Engineer: The target is the Activator of Hsp90 ATPase homologue 1/2-like C-terminal domain-containing protein from Candidatus Heimdallarchaeota archaeon LC_3.

Target sequence: MYEMIQEITIESNINNVYDALVEEEQLTQWWTHSVKTKPVIGSTSEFGFYGGQVVFKMTVIDLKKPKSVQWECVGGLPEWVDTKLSFTLKEHENRTVLRFKHLNWKSTENLFGMVNHSWALYLKSLKDFIETGTGAPNTT

Starting binder: NKILKDYIKRLRKVAEKAVEKGEEEDKEEAMRELIELMDQFEREIRENPDIESEEEKEELIEYLRQIALFIYAFLLDIILREKRSQ

Modelled complex:
Amino acid sequence: MYEMIQEITIESNINNVYDALVEEEQLTQWWTHSVKTKPVIGSTSEFGFYGGQVVFKMTVIDLKKPKSVQWECVGGLPEWVDTKLSFTLKEHENRTVLRFKHLNWKSTENLFGMVNHSWALYLKSLKDFIETGTGAPNTT
Amino acid sequence: NKILKDYIKRLRKVAEKAVEKGEEEDKEEAMRELIELMDQFEREIRENPDIESEEEKEELIEYLRQIALFIYAFLLDIILREKRSQ
């Protein structure tokens, strides 16, 4: 099994970063404008792209406020099924280090590299949203 | 499975070449090429005598459509972000 790992530093406290990962209204400002989610373990979140032609369906599997949020991918592209998203947070003074993983991939040969590139774009969107109030979510 | 790997590789390479070249026009051309490739792949699969089940043909085509759509979305997403940074 393979994983991608990225790490960013966000100039904000850990609670602000955690809230941006779990609150539906905030997710629409950095990830995609089409979000349906509840911060409840076992619930299914839906993240839509291109008018719903691509929809990530993900089950919330971990909510350890303010340090950890995880989903398991259960729908969307076949390669994503059974993969997991992991956001872990550590605070140093007034900054937060976010460690992102997309793990449990069966192969790196197909979409893995493009998904890795895409995550870099969205993690920058998250950082920009928290630090400036303006993200770059997917807009159809 | 080997048939599917080859089709996915051809779709992936279209996007990789466009990203490597870096120009918006290259990505727009790649997006058009993805549409043409999918039309070609659908014909090849439907006409493939080694795939006897219509259900299996449709499953392969739908799988490839989802991959092609993701790659299309990926390229468009990059284009839109590059315009925003101008």
């Amino acid at each position: 099994m393979y994983e991608m790992i990225q790490e960013i530093t966000i100039e904000s406290n850990i609670n602000n970063v955690y809230d941006a990962l779990v609150e539906e209204e905030q997710l629409t400002q950095w990830w995609t404008h089409s979000v349906k989610t509840k911060p409840v373990i076992g619930s299914t979140s839906e993240f839509g792209f291109y008018g719903g032609q691509v929809v990530f369906k993900m089950t919330v599997i971990d909510l350890k406020k303010p340090k950890s949020v995880q989903w398991e991918c259960v729908g969307g592209l076949p390669e994503w099924v059974d993969t997991k998203l992991s956001f872990t947070l550590k605070e140093h003074e007034n900054r937060t280090v976010l460690r992102f993983k997309h793990l449990n991939w069966k192969s790196t040969e197909n979409l893995f590299g493009m998904v890795n590139h895409s995550w870099a774009l969205y993690l920058k969107s998250l950082k920009d949203f928290i630090e400036t109030g303006t993200g770059a979510p997917n807009t159809t | 499975n080997k048939i599917l790997k080859d089709y996915i590789k051809r779709l992936r390479k279209v996007a990789e070449k466009a990203v490597e070249k870096g120009e918006e026009e290259d990505k727009e051309e790649a997006m058009r090429e993805l549409i043409e490739l999918m039309d070609q792949f659908e014909r090849e699969i439907r006409e493939n005598p080694d795939i006897e089940s219509e259900e299996e043909k449709e499953e392969l085509i739908e799988y490839l459509r989802q991959i092609a759509l993701f790659i299309y979305a990926f390229l468009l997403d990059i284009i839109l972000r590059e315009k925003r940074s101008q």

Analyst: The structures and binding effects here, however plausible, are predictions rather than measurements.

Engineer: In your opinion, do binder edits I8L and D77N push predicted affinity up or down?

Analyst: Far down. On helix 1, L8 loses isoleucine's contact with target N110. On helix 3, N77 loses aspartate's hydrogen bond to target Y122, as does nearby binder R81. Neutral asparagine may support that polar network poorly. The starting design remains the parent.

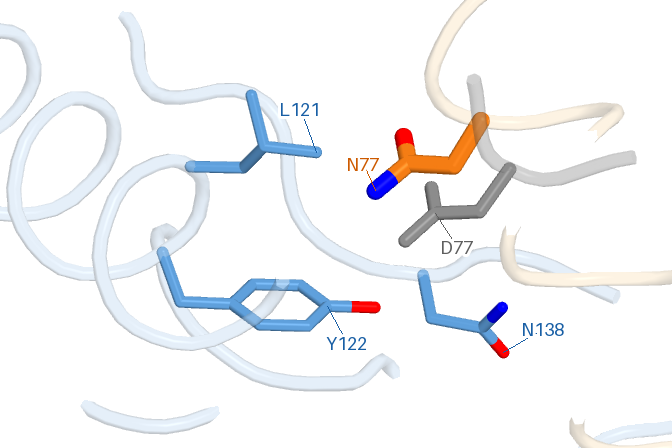
D77N beside target L121, Y122 and N138, with the old side chain gray, the new orange and target residues blue. Throughout, dashed lines are the polar contacts of just the one model drawn; only those that persist from model to model count as bonds in the text.

Engineer: With I8L and Y72E, is modelled binding tightened or loosened?

Analyst: Tightened, by the look of it. L8 only grazes target N110, but on helix 3, where Y72 had no steady contact, E72 packs against target Y50 and hydrogen-bonds to it. Carboxylates pair well with tyrosine hydroxyls. Binder D77 also gains a hydrogen bond to target N138. Both edits carry forward, and since I8L is tolerated here, D77N probably caused the earlier loss.

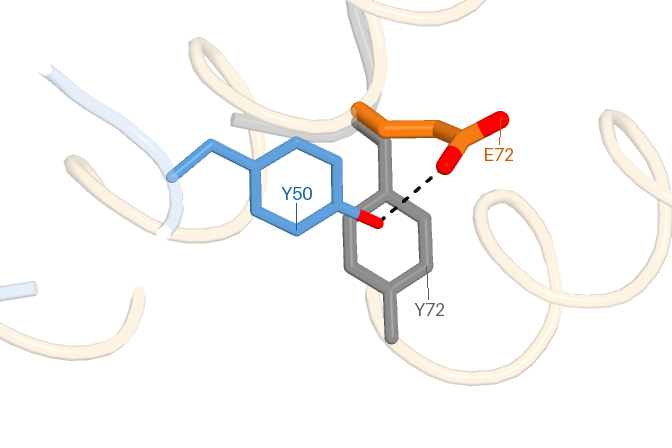
Y72E beside target Y50.

Engineer: Would I71V with E72K make a stronger or weaker predicted binder?

Analyst: Weaker, it seems. The shorter V71 keeps target M114 but misses L111. K72 still lies against target Y50, without the hydrogen bond. Either loss could matter.

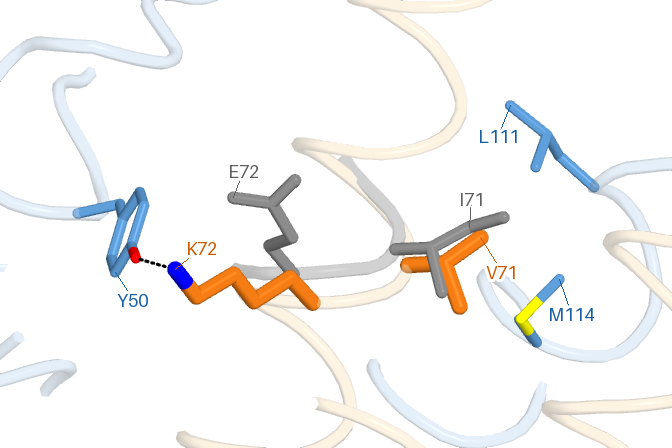
I71V and E72K with target Y50, L111 and M114.

Engineer: Are E28L and A73L deleterious to predicted binding?

Analyst: No, they are advantageous. Position 28, on helix 2, has no steady target contact either way. A73 touched only target Y50, whereas L73 also reaches F49, V54 and T140. Filling that largely hydrophobic space is the likelier benefit, though the edits are not separated. This variant becomes the parent.

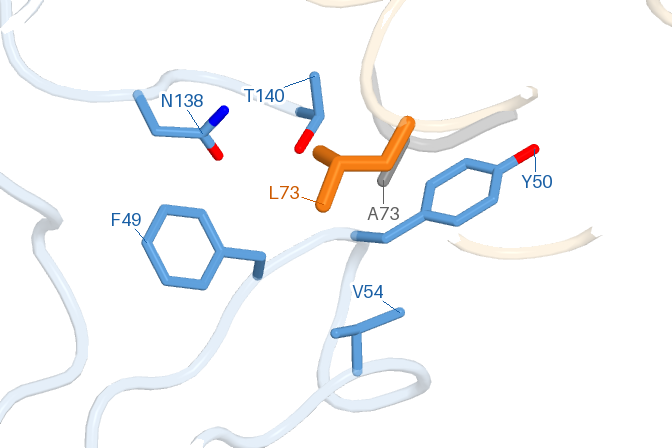
A73L among target F49, Y50, V54, N138 and T140.

Engineer: Is modelled complex formation favoured or disfavoured by L73N and L80E?

Analyst: Strongly disfavoured. N73 hydrogen-bonds to target T140 but gives up F49 and V54. Farther along helix 3, L80 rested on target T139 and T140, while E80 only brushes T140. The new bond apparently cannot replace the nonpolar packing.

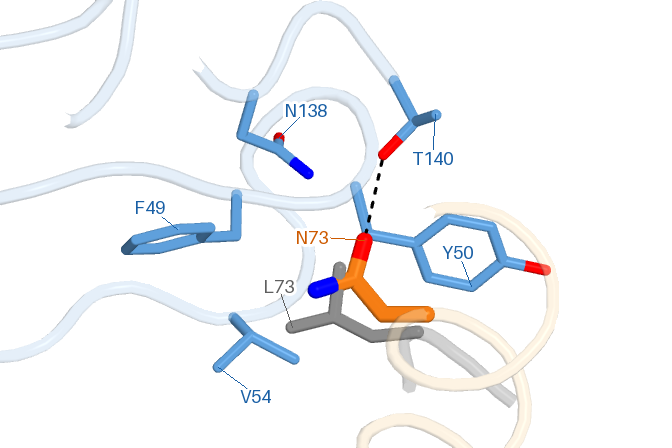
L73N with target F49, Y50, V54 and T140.

Engineer: What is your view of L73N with D77N: predicted affinity up or down?

Analyst: Sharply down. N73 retains only target Y50, adding a backbone hydrogen bond, and N77 loses the bonds to target Y122 and N138. Both hydrophobic packing and polar anchoring seem to suffer.

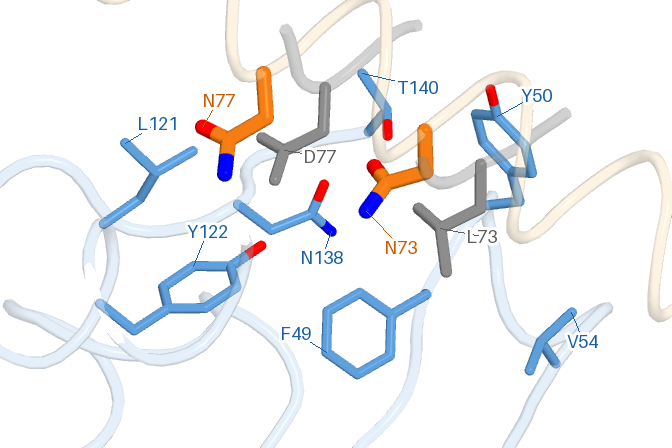
L73N and D77N with target F49, Y50, V54, Y122 and N138.

Engineer: Do E29R and I35K tighten or loosen computed binding?

Analyst: Seemingly neither. Both sit on helix 2, where neither original residue steadily touches the target. R29 stays clear and K35 only skims target Y50, which may explain why the charge changes matter little. The parent stays.

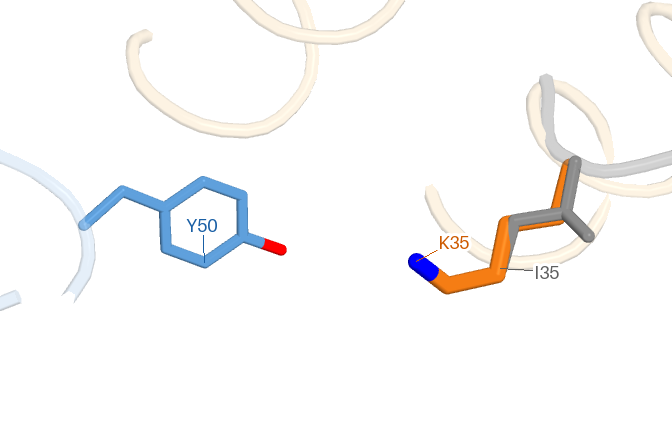
I35K near target Y50.

Engineer: Is the F70H, I78L variant expected to be a stronger or weaker candidate?

Analyst: Weaker. On helix 3, F70 nestles among target F56, L77, L111 and V115. H70 picks up W80 but loses F56 and V115; its smaller, polar ring probably suits this oily pocket less. L78 packs against target H117, which isoleucine only grazed, yet the pair still falls short.

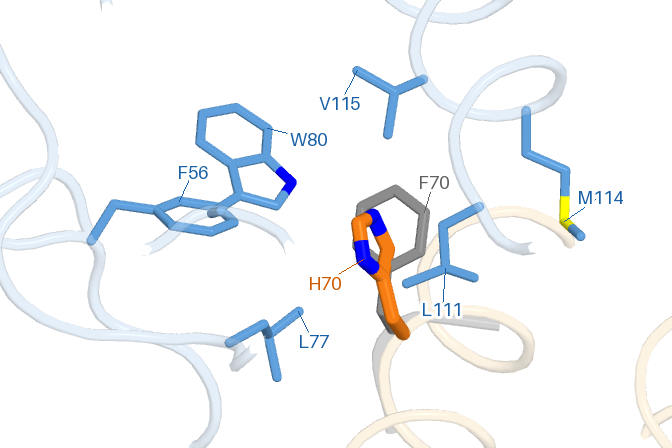
F70H among target F56, L77, W80, L111 and V115.

Engineer: Are F70K and L76Q deleterious in the prediction?

Analyst: Yes, severely. No reliable bound arrangement emerges, so the new contacts are unknown. Plausibly, lysine's charge is unwelcome in the pocket F70 filled, and glutamine poorly replaces binder L76 against target Y50 and T140.

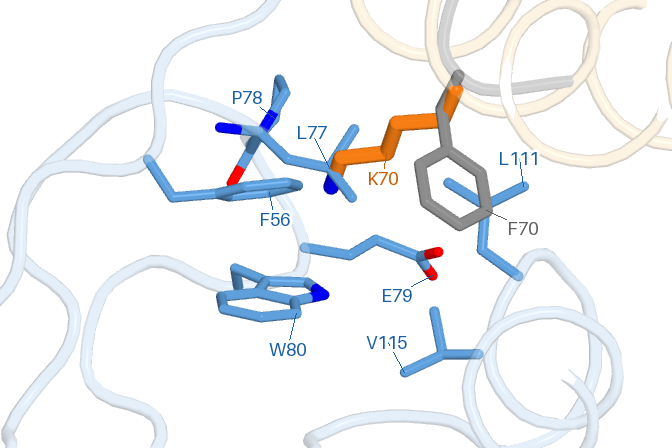
F70K superimposed on the parent's pose, with target F56, L77, L111 and V115.

Engineer: Do R12Y and L73F favour or disfavour the predicted complex?

Analyst: They disfavour it heavily. On helix 1, R12 hydrogen-bonded to target N110 and the E109 backbone. Y12 bonds to E79 instead and lies against N110 and L111. F73 keeps target F49, Y50 and V54 but loses T140. Contacts shift elsewhere too, so the bulky rings may be displacing the binder.

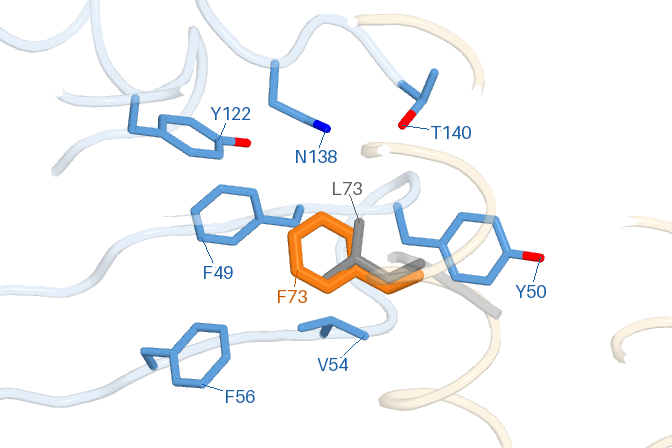
L73F with target F49, Y50, V54 and T140.

Engineer: Would you expect F70Q with L73V to move affinity up or down?

Analyst: Far down, and the model cannot place the binder with confidence. Glutamine is polar and valine is short, so the hydrophobic packing of binder F70 and L73 may be undermined at once.

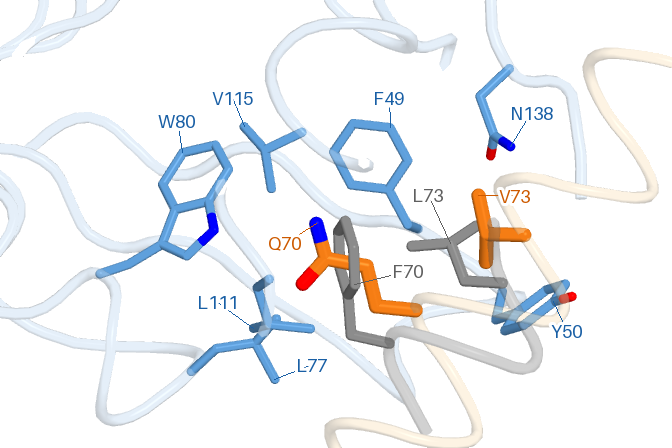
F70Q and L73V with target F49, Y50, L77, L111 and V115.

Engineer: With L76V and R81W, is predicted binding tighter or looser?

Analyst: Looser, it appears. V76 scarcely reaches target Y50 and T140. W81 lies against target L121, K124, S125 and A136, but lacks arginine's hydrogen bonds to Y122 and the A136 backbone. The broad ring does not seem to offset those losses.

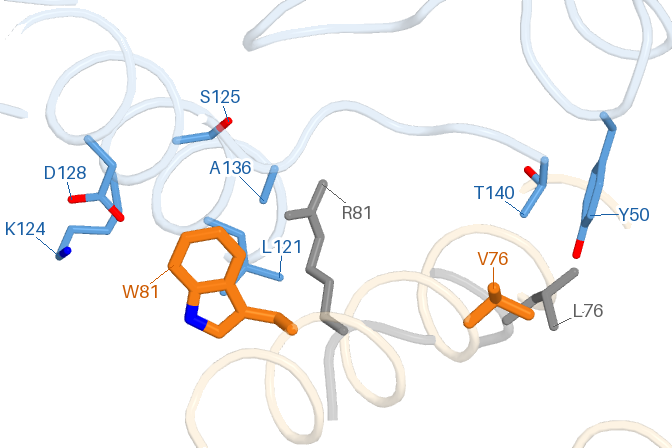
R81W and L76V with target Y50, L121, K124, S125, A136 and T140.

Engineer: Do L69N and F70M give a stronger or weaker candidate in the model?

Analyst: Much weaker, with no trustworthy placement to inspect. Binder L69 lay against target Y50, and asparagine offers less nonpolar surface. Methionine is hydrophobic, but may not fill the pocket as phenylalanine's ring does.

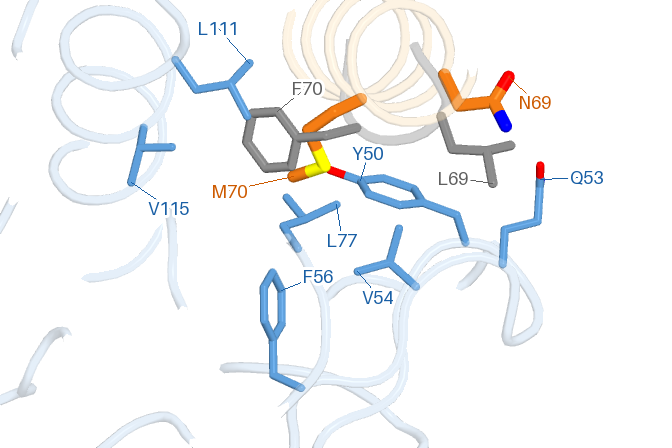
F70M and L69N with target Y50, F56, L77, L111 and V115.

Engineer: Are E72V and R84F predicted to harm binding?

Analyst: Yes, greatly. E72 hydrogen-bonded to target Y50, while R84, at the end of helix 3, touched target A136 and bonded to the P137 backbone. Neither replacement holds a steady contact. These sites appear to prefer long polar side chains.

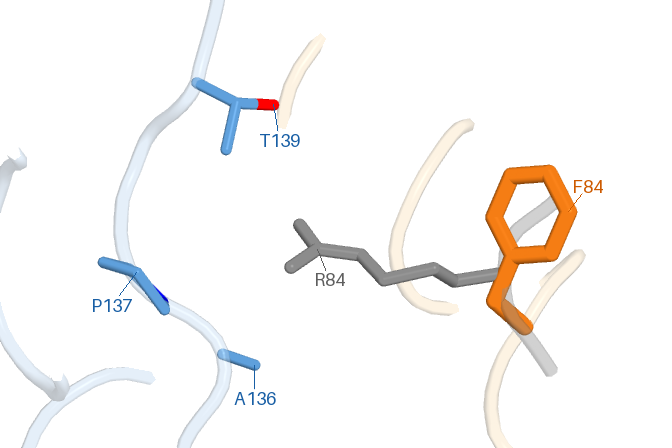
R84F near target A136, P137 and T139.

Engineer: Is computed complex formation favoured by F70V and E72I, or disfavoured?

Analyst: Markedly disfavoured. V70 touches only target L77, presumably leaving much of the pocket empty, and I72 loses target Y50. Both residues also branch near the backbone, which helices generally accommodate less well.

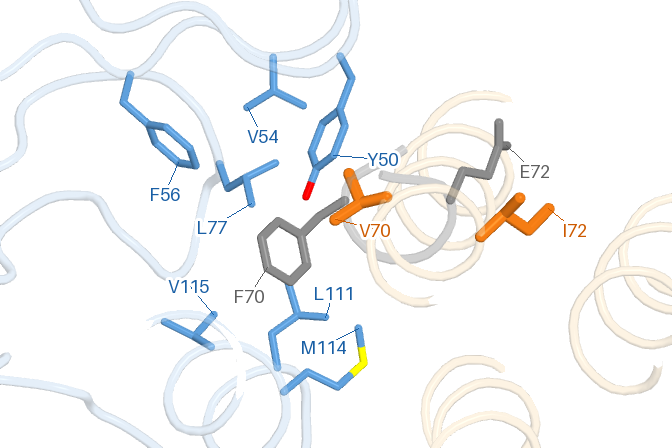
F70V and E72I with target Y50, F56, L77, L111 and V115.

Engineer: Which way do you think L73M and L80A send predicted affinity?

Analyst: Down. M73 preserves contact with target F49, Y50 and V54 but misses T140, and little A80 hardly meets T139 or T140. The binder probably loses some grip on the target's C-terminal tail.

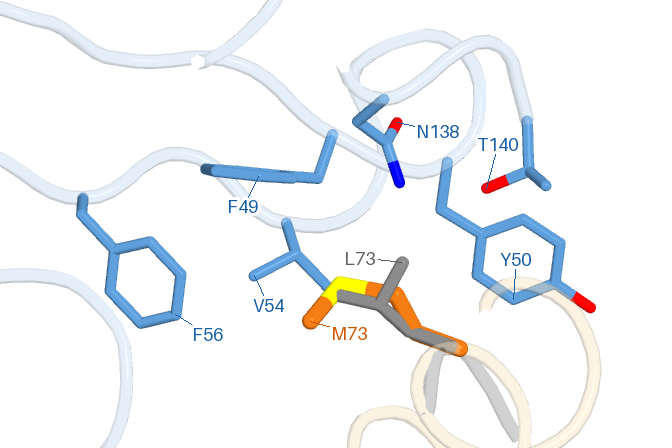
L73M with target F49, Y50, V54 and T140.

Engineer: Do L73K and L80Y tighten or loosen the modelled interaction?

Analyst: They loosen it greatly. K73 hydrogen-bonds to target Y122 but drops V54 and T140, and placing a charge among hydrophobic residues is likely costly. Y80 leaves target T139 and T140, merely brushing A136.

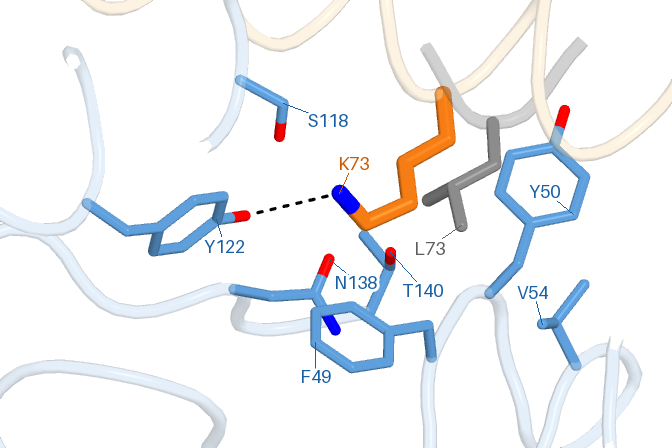
L73K with target F49, Y50, V54, Y122 and T140.

Engineer: Would R12K with A15L be a stronger or weaker predicted candidate?

Analyst: Far weaker. K12 keeps the positive charge but loses target E109 and N110, suggesting that arginine's reach and hydrogen-bonding geometry matter. On the same helix, L15 touches target M114 just as alanine did, gaining no partner for its bulk.

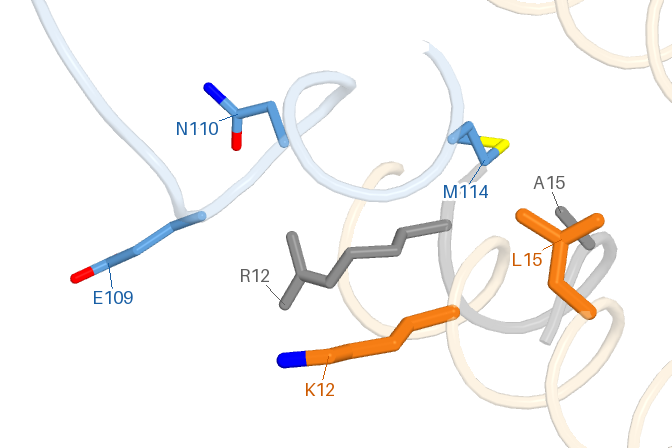
R12K and A15L with target E109, N110 and M114.

Engineer: Are L73I and F74L deleterious to computed binding?

Analyst: Yes, strongly. I73 keeps target F49, Y50 and V54 but loses T140. L74 keeps target M114 while exchanging H117 for S118. Binder F70 also loses target F56. These modest changes do not fully explain so large a drop; precise shape may matter.

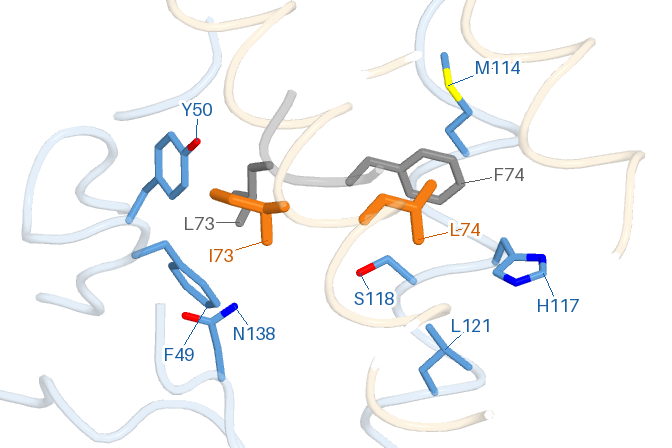
L73I and F74L with target F49, Y50, M114, H117 and S118.

Engineer: Which design is best overall?

Analyst: The parent carrying I8L, E28L, Y72E and A73L. It is predicted to bind far better than the starting design, with a confidently modelled interface.

Its sequence: NKILKDYLKRLRKVAEKAVEKGEEEDKLEAMRELIELMDQFEREIRENPDIESEEEKEELIEYLRQIALFIELFLLDIILREKRSQ

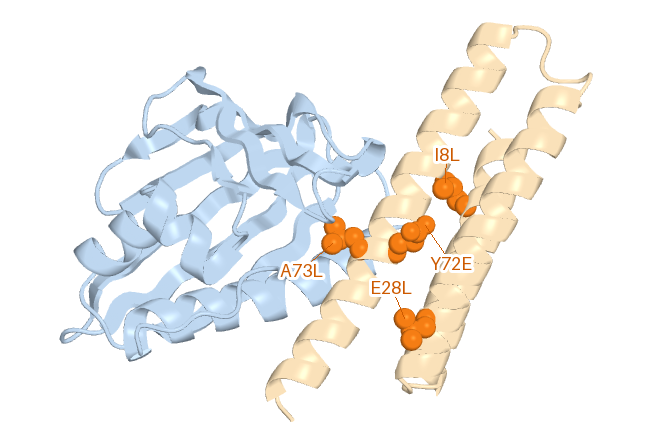
The final complex, with the target pale blue, the binder pale orange and side chains that differ from the start as orange spheres.

Engineer: What does this target want from a binder?

Analyst: The predictions favour a well-fitted hydrophobic face on helix 3. Binder F70 fills the pocket of target F56, L77, L111 and V115, while L73 spans target F49, Y50, V54 and T140. Binder I71 and F74 cover target M114, and leucines at 76 and 80 hold the target's tail.

Around that core, they favour specific hydrogen bonds: binder E72 to target Y50, D77 to target Y122 and N138, R81 to target Y122 and the A136 backbone, and R84 to the target's P137 backbone. From helix 1, R12 engages target E109 and N110.

They argue against polar, charged or undersized residues in the core, and against replacing the hydrogen-bonding residues, even with close relatives. Hydrophobicity alone seems insufficient, as variants with phenylalanine, methionine, isoleucine or valine at 73 all trail the one with leucine. Helix 2 looks more permissive. Because every variant pairs two edits, these preferences at individual positions remain inferences.